Editing a minibinder against a PAS domain-containing protein

The target is a PAS domain-containing protein from Nitrobacteraceae.

Target sequence: MIAGRPISEICRELAVSAEISHQSILAQLLRMASLEAARTGTRHQDDASIRDRLVGTWDWDIANDRVYADSKFARLFGVNADLASQGTPLQDWLDAIHPDDIDDVAADISRSLTTGQVFSREYRVVSHGDIHWVYARGKCTLDSSGKAVRFPGAIVDITREKIEDYNLSIAPT

Starting binder, 70 residues: SYEAIREELIAEAESFTSEEEFRAWLDEVIDIIDEALDLMEDDDGREELFRWGLETVSDLNTAYMAAQQQ

A model of the two together, with the target as the first chain:
Amino acid sequence: MIAGRPISEICRELAVSAEISHQSILAQLLRMASLEAARTGTRHQDDASIRDRLVGTWDWDIANDRVYADSKFARLFGVNADLASQGTPLQDWLDAIHPDDIDDVAADISRSLTTGQVFSREYRVVSHGDIHWVYARGKCTLDSSGKAVRFPGAIVDITREKIEDYNLSIAPT
Amino acid sequence: SYEAIREELIAEAESFTSEEEFRAWLDEVIDIIDEALDLMEDDDGREELFRWGLETVSDLNTAYMAAQQQ
């Protein structure tokens, strides 16, 4: 956005500001990026942006079997947005998962529920005849007895990355 | 190290008492990760940072939500 300024200069300014505000960890990340930018001097295309790929978050109330999600998330899964805002059963979301992926996804969900381990999985969602690749990651919240009560998480659309991998595999020589 | 950075971010996420403040802070973290991604020219390094970023955003949300339950 800032015309005519080197990206490495902008990153150094952000790193100084973060240190002043006591955000030393974020300043470390920006210093690493600033050193890399100084070596190249060019801005990379933004096809690896977290913000552009973040679909949204979910929160599953396990006891009542209600998955809450925002409208962008619901649209991706082909779930009615009004129902998603009020909470819908998990099955409504599983129904959108590609048939070749559903068994593995369901097994990983069950493992997370019983062990408390992180759920972290790439899979396909079928919506309106289109296939979308997603990366979903979450972790159960357990009560004092070790029983899963909520399952929050985040989902990102990685379809662009999957299309690029396919195109590279068939690229003309 | 990315692991040390994530651990410190998780501790900060657990300290918020206001969801509005947490969400604003998380947006700031996302913007900084994306700026670092834009600046990274090494394809393997960029892929590693991207994966770390996806995992970290999810872990920060989870840590905040879990801390609210006490």

All structures and binding outcomes here are computer predictions, not measurements.

Round 1. Does N61H make a better binder than the starting design?

Result: Yes, it is predicted to bind better. In the binder's third helix, N61 only grazes the target's T57, P152 and G153. Histidine rests against all three and hydrogen-bonds to the backbone of target W58 and G153. Its ring probably helps by supplying both a flat surface and polar atoms for the target's strands. This design becomes the incumbent, the best so far, on which new edits are made.

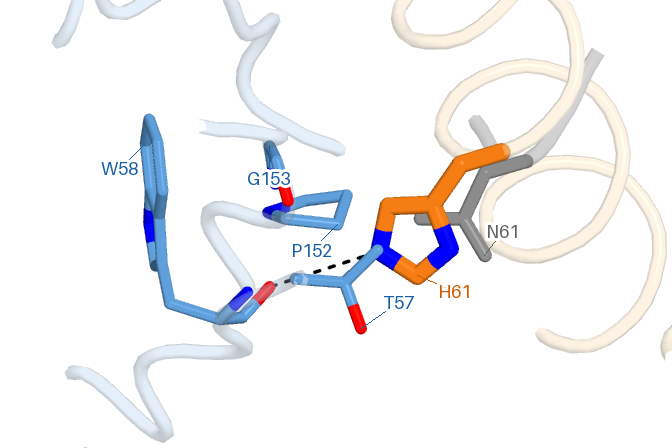
N61H beside target T57, W58, P152 and G153, with the old side chain gray, the new one orange and target residues blue. Only one of the repeated predictions is pictured each time, with dashes for its possible hydrogen bonds; the text follows the consensus of the predictions, so the two can differ.

Round 2. Would you expect M40K+F50K+V57E to destabilise the complex?

Result: Yes, it is likely to be greatly destabilised, and the binder cannot be placed reliably. In the incumbent, loop residue M40 touches target E36, while on helix 3 F50 lies against target A48, I50 and R53, and V57 brushes target I50. Putting charges around that hydrophobic isoleucine is a plausible cause, though no single edit can be blamed.

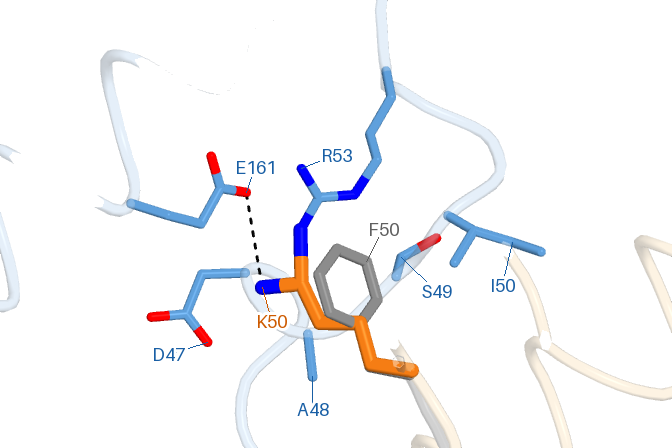
F50K near target A48, S49, I50 and R53.

Round 3. What binding outcome do you expect from E8Q+M40L+L54R?

Result: Binding is likely improved. On helix 3, L54 contacts the target's I50 and V156. Arginine instead lies along target Y135 and V156 and forms a salt bridge with target E122, which may explain the gain, although the edits are not separated. Q8, on helix 1, keeps the old contact with target I25, and L40 leaves target E36 to skim H44. All three edits enter the incumbent.

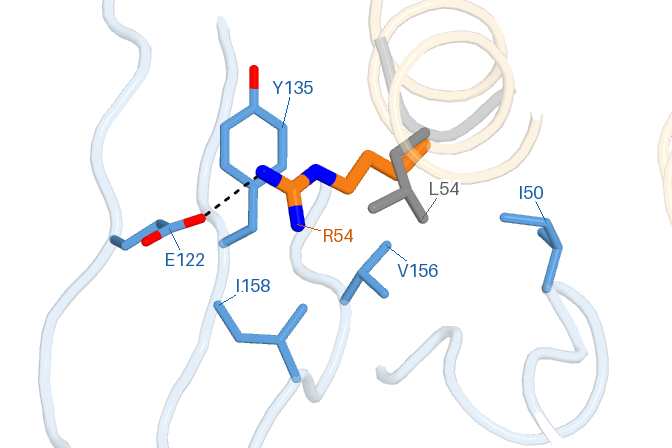
L54R among target I50, E122, Y135 and V156.

Round 4. Is the D42S+T62I version a better binder than the incumbent?

Result: No, it is predicted to be poorer. Binder loop position 42 has no lasting target contact with either side chain. On helix 3, isoleucine keeps T62's contacts with target G138 and P152 and adds K139. Elsewhere, binder R46 loses its salt bridge to target D46. That loss may matter, but these contacts do not settle the cause.

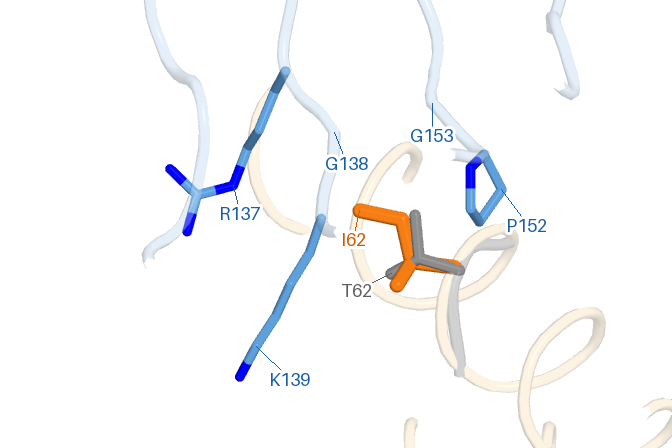
T62I beside target G138, K139 and P152.

Round 5. Should L39E+R46H+T62I destabilise the complex?

Result: No, stability likely stays about the same, so the incumbent remains. On helix 2, position 39 trades target I7 and C11 for L30. On helix 3, histidine gives up R46's hydrogen bond to target H44 and salt bridge to target D46, touching target A48 instead. I62 again adds target K139. Binder R51 loses its bridge to target E122, while binder L40 and D44 gain contacts. Gains may offset losses, and neither I62 nor losing the R46 bridge always brings a penalty.

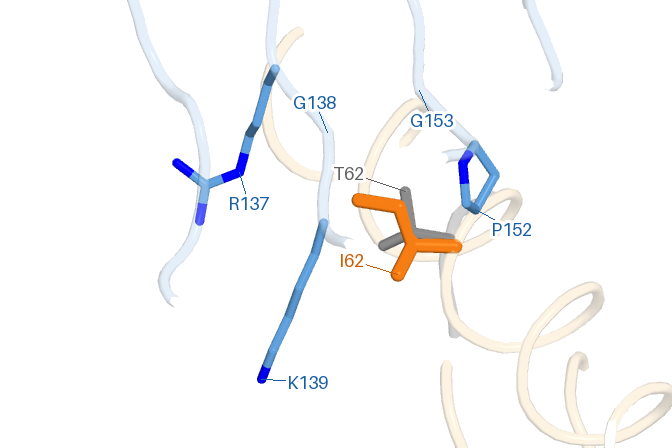
T62I with target R137, G138, K139 and P152.

Round 6. How should R23A+G53P+M65L compare with the incumbent?

Result: Binding is likely much impaired, with no dependable placement of the binder. Beforehand, R23 on helix 2 and G53 on helix 3 only brush target T57 and I50 respectively, while M65, later in helix 3, meets target D59 and P152. Proline lacks the backbone NH that a helix needs, so disruption of helix 3 is a reasonable suspicion, though untested alone.

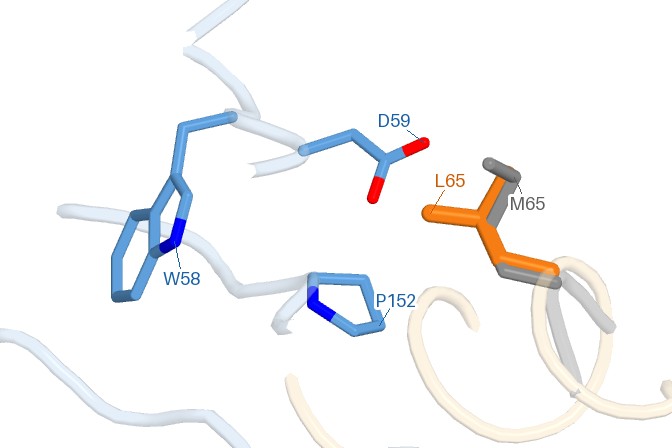
M65L near target W58, D59 and P152, with the variant laid onto the earlier design's pose.

Round 7. Does R54Q give a better binder?

Result: No, the prediction is far poorer. Glutamine still touches target Y135 and V156 but cannot form the salt bridge to target E122. Binder R46 also loses target D46, and binder F50 loses target E161. This lone edit suggests that arginine's charge and reach matter here: a neutral amide offers neither that ion pair nor the hydrophobic surface of the original leucine.

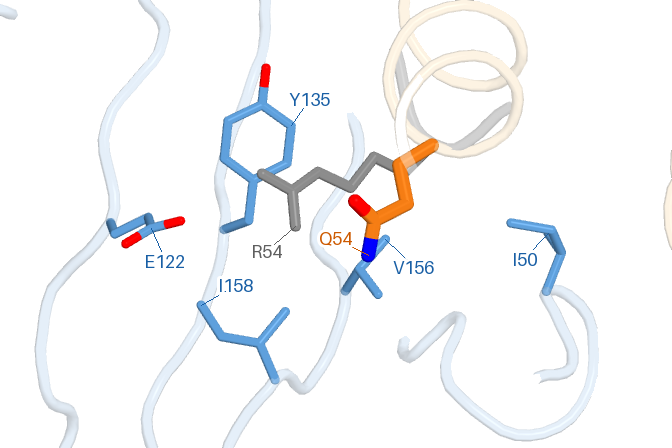
R54Q near target E122, Y135 and V156.

Round 8. Would you expect L9Y+I32F+T62S to destabilise the complex?

Result: Yes, severe destabilisation is likely, and the binding arrangement becomes uncertain. In the incumbent, L9 on helix 1 touches target I25, I32 on helix 2 nestles against target L26, L29 and L30, and T62 meets target G138 and P152. The aromatic rings may be too bulky for these aliphatic contacts, while serine removes a methyl group. Their effects cannot be told apart.

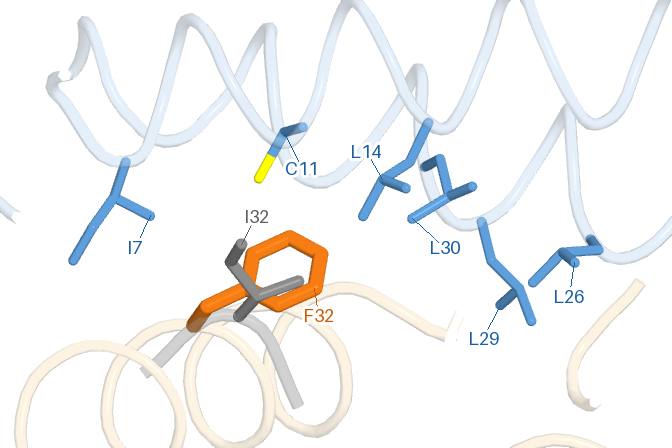
I32F beside target L26, L29 and L30.

Round 9. What do you expect of I33F+D59E?

Result: Binding is likely far weaker, and no trustworthy complex emerges. I33, on helix 2, has only glancing contact with target L29 and I50, and D59, on helix 3, forms a salt bridge with target R137. Glutamate retains the charge, so crowding by phenylalanine is a tempting explanation, but the longer acid could also fit poorly.

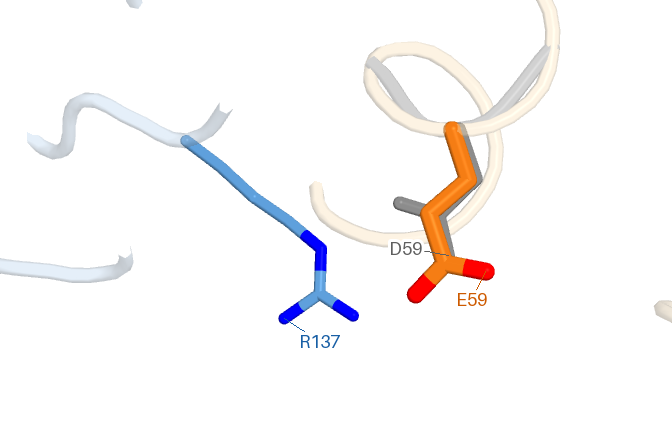
D59E near target R137, with the variant laid onto the earlier design's pose.

Round 10. Is I30E+L40Q an improvement on the incumbent?

Result: No, it is predicted to bind much more poorly, with its position on the target unresolved. I30, on helix 2, rests against the target's I50 and R51, whereas L40 merely skims target H44. Glutamate might seem suited to a nearby arginine, but covering that isoleucine with a charge probably costs more than it gains. The loop edit may also contribute.

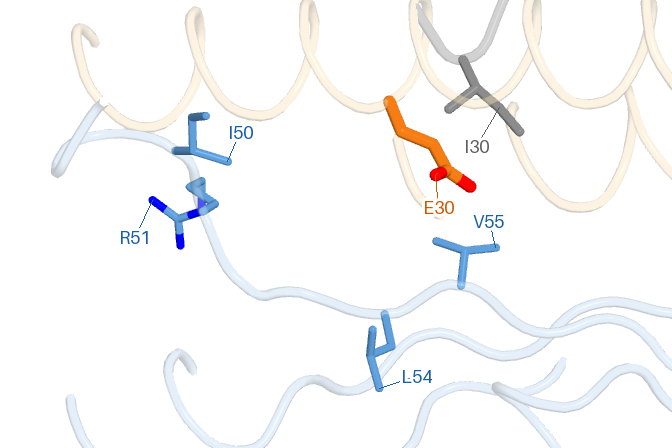
I30E near target I50, R51 and L54.

Round 11. Should L9H+D27N+E28A destabilise the complex?

Result: Yes, it is likely much less stable, and the model finds no convincing fit. The incumbent's L9 touches target I25. On helix 2, D27 holds target R51 through a salt bridge and a backbone hydrogen bond, and E28 hydrogen-bonds to target Q23. The edits remove the acids and make a hydrophobic contact more polar, and any of these changes could contribute.

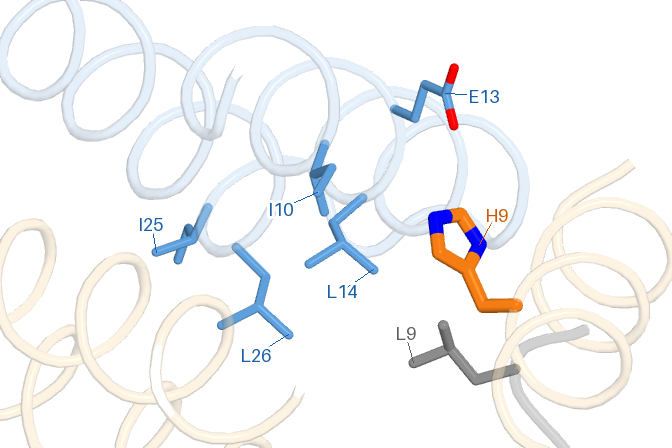
L9H near target L14, I25 and L26.

Round 12. How should binding respond to D27E+I32A+S58L?

Result: It is likely greatly impaired, and the binder's placement is unreliable. D27E lengthens the acid paired with target R51, and I32A shrinks the side chain against target L26, L29 and L30. On helix 3, S58L removes the hydroxyl from a residue that touches target R137 and hydrogen-bonds to its backbone. With three contacts changed together, the individual effects remain unknown.

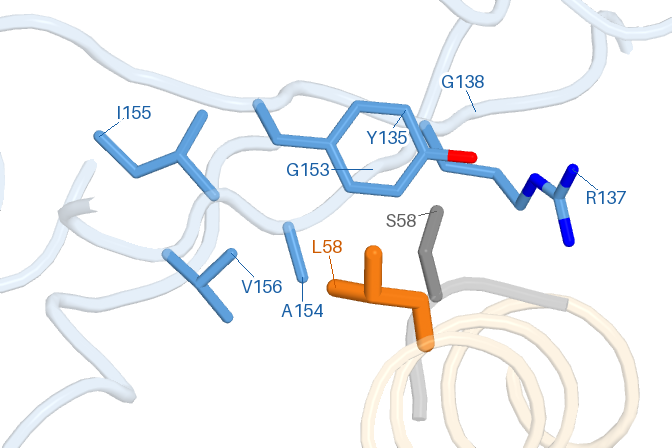
S58L among target Y135, R137, A154 and V156.

Round 13. Does R54L+S58L make a better binder than the incumbent?

Result: Yes, it is predicted to be far better. The binder shifts, and the restored L54 gives up target E122 and Y135 to sit against I50, R53 and V156. L58 loses serine's hydrogen bond but spreads across target Y135, R137, A154, I155 and V156. Binder L37 and V57 now press on target I50, and binder E55 gains a salt bridge to target R137.

The leucines probably form a continuous hydrophobic surface that outweighs the lost polar bonds, though neither is tested alone. Evidently L58 need not be harmful, which turns suspicion in round 12 toward its companions. Both edits enter the incumbent.

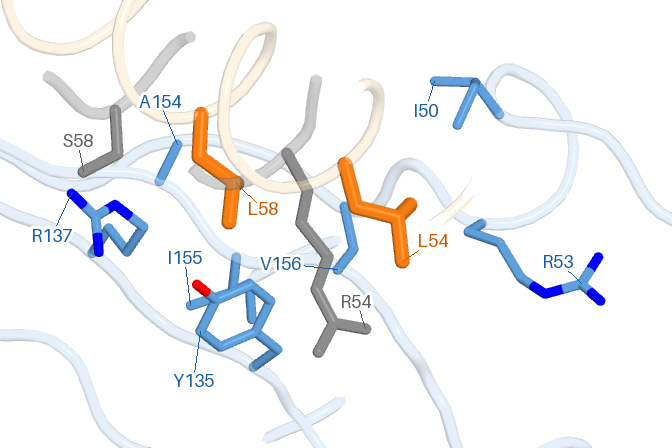
S58L and R54L against target I50, R53, Y135, R137, A154, I155 and V156.

Round 14. Would you expect L54K to destabilise the complex?

Result: Yes, it is likely to be greatly destabilised. Lysine keeps target I50 but loses R53 and V156, and binder L37 also lets go of target I50. Unlike the earlier arginine, lysine makes no salt bridge with target E122. Position 54 seems to need either hydrophobic contact or a charge that finds a partner.

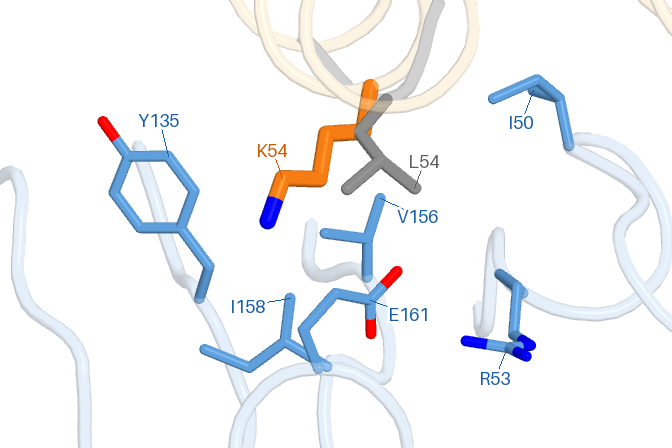
L54K near target I50, R53 and V156.

Round 15. What outcome do you expect from E28K?

Result: Binding is likely comparable, and the edit is not kept. In the present incumbent this helix 2 position has no persistent target contact, and lysine makes none either, which probably explains why reversing the charge matters so little. Binder I5 picks up target L29 without an evident benefit.

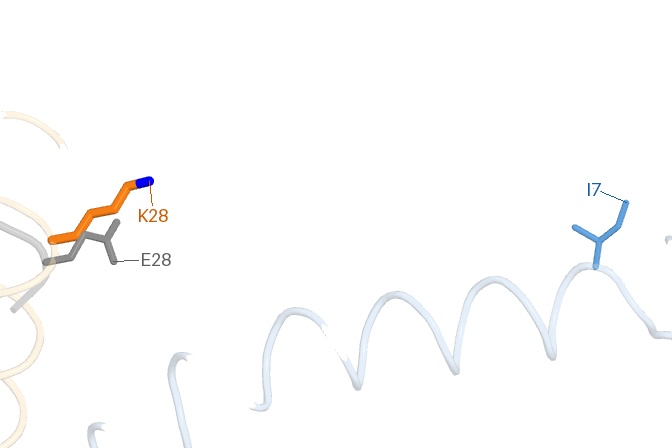
E28K with target I7.

Round 16. Is the L40M+E55L+D59Y version a better binder?

Result: No, it is predicted to be far poorer. On helix 3, E55 and D59 both form salt bridges with target R137. L55 touches target Y135 instead, and Y59 stays against R137 without a charge to pair with it. M40 gains a backbone hydrogen bond to target H44, but the binder shifts, bringing its E47 near the like-charged target E161 and E164. The lost bridges and new repulsion plausibly account for the decline.

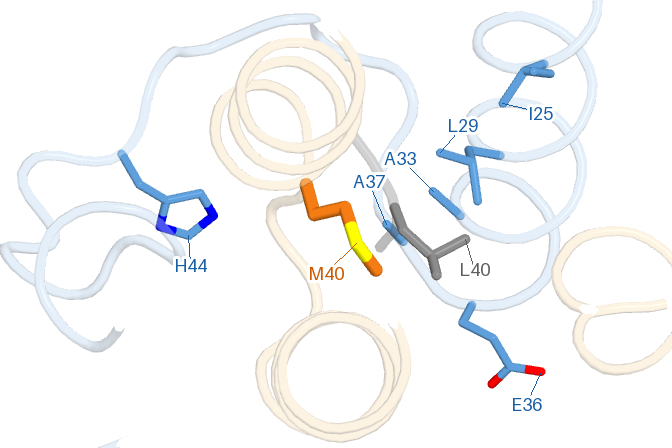
L40M near target A33, E36 and H44.

Round 17. Should S1N+Q8W+D31W destabilise the complex?

Result: Yes, it is likely destabilised. Binder positions 1, at the chain's start, and 8, on helix 1, have no sustained target contact before or after. On helix 2, tryptophan replaces D31's salt bridge to target R51 with a faint touch. That is the likeliest cause, and a new bridge from binder E35 to target R43 apparently does not compensate.

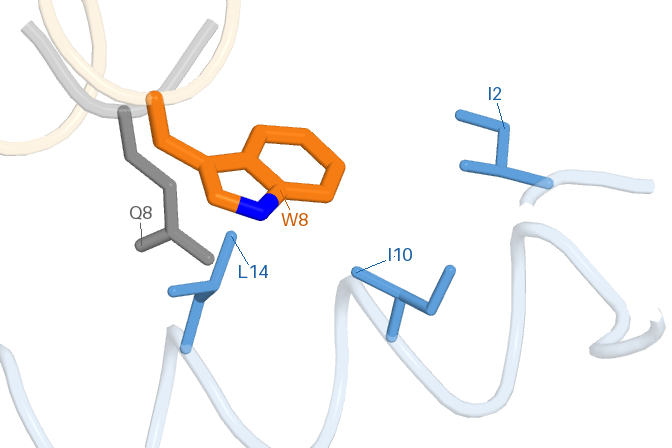
Q8W with target I2, I10 and L14.

Round 18. How should Q68D compare with the incumbent?

Result: Binding is likely comparable, so the incumbent stays. Q68, in the binder's tail, only grazes target R150, and aspartate makes no stable contact. An opposite charge nearby seems to offer little unless the side chains actually pair.

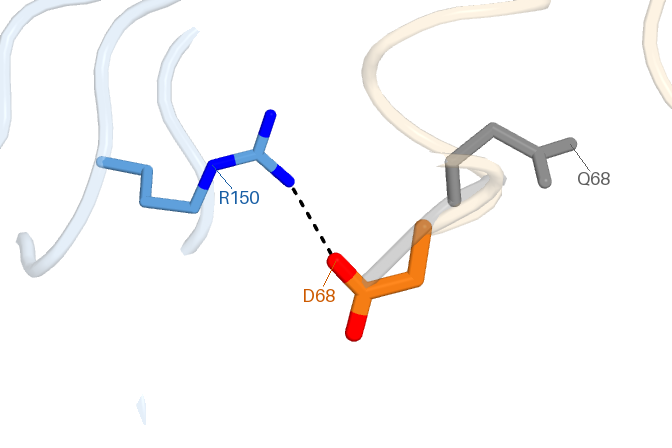
Q68D near target R150, with the old binder laid onto the new pose.

The best design overall comes from round 13. It carries E8Q+M40L+S58L+N61H, with position 54 back at leucine, and is predicted to bind far better than the start, with a confidently modelled interface.

Final binder: SYEAIREQLIAEAESFTSEEEFRAWLDEVIDIIDEALDLLEDDDGREELFRWGLETVLDLHTAYMAAQQQ

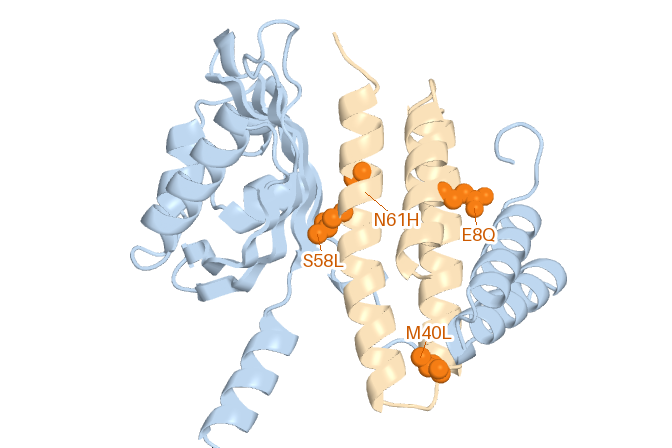
The final complex, with the target pale blue, the binder pale orange and side chains that differ from the start as orange spheres.

What, then, does this target want? The predictions favor a hydrophobic centre, with binder I30, L37, F50, L54 and V57 gathered around target I50, L58 across the strands at target Y135 and A154 to V156, and I32 against target L30. Farther along helix 3, they favor histidine at 61 against target T57 and A154, with T62 hydrogen-bonding to the backbone of target R137 and M65 beside target P152.

Around that centre, the predictions favor acids facing the target's arginines: binder D27 and D31 at R51, E55 and D59 at R137, and D38 at R43. Binder D34 hydrogen-bonds to the backbone of target I50 and R51, and binder R51 pairs with target E122. Binder positions 28 and 68 appear tolerant.

The predictions argue most directly against glutamine or lysine at binder position 54. With less certainty, because those edits come in groups, they also disfavor charges in the hydrophobic centre, removal of the paired acids, aromatic bulk at 32 or 33, and proline within helix 3.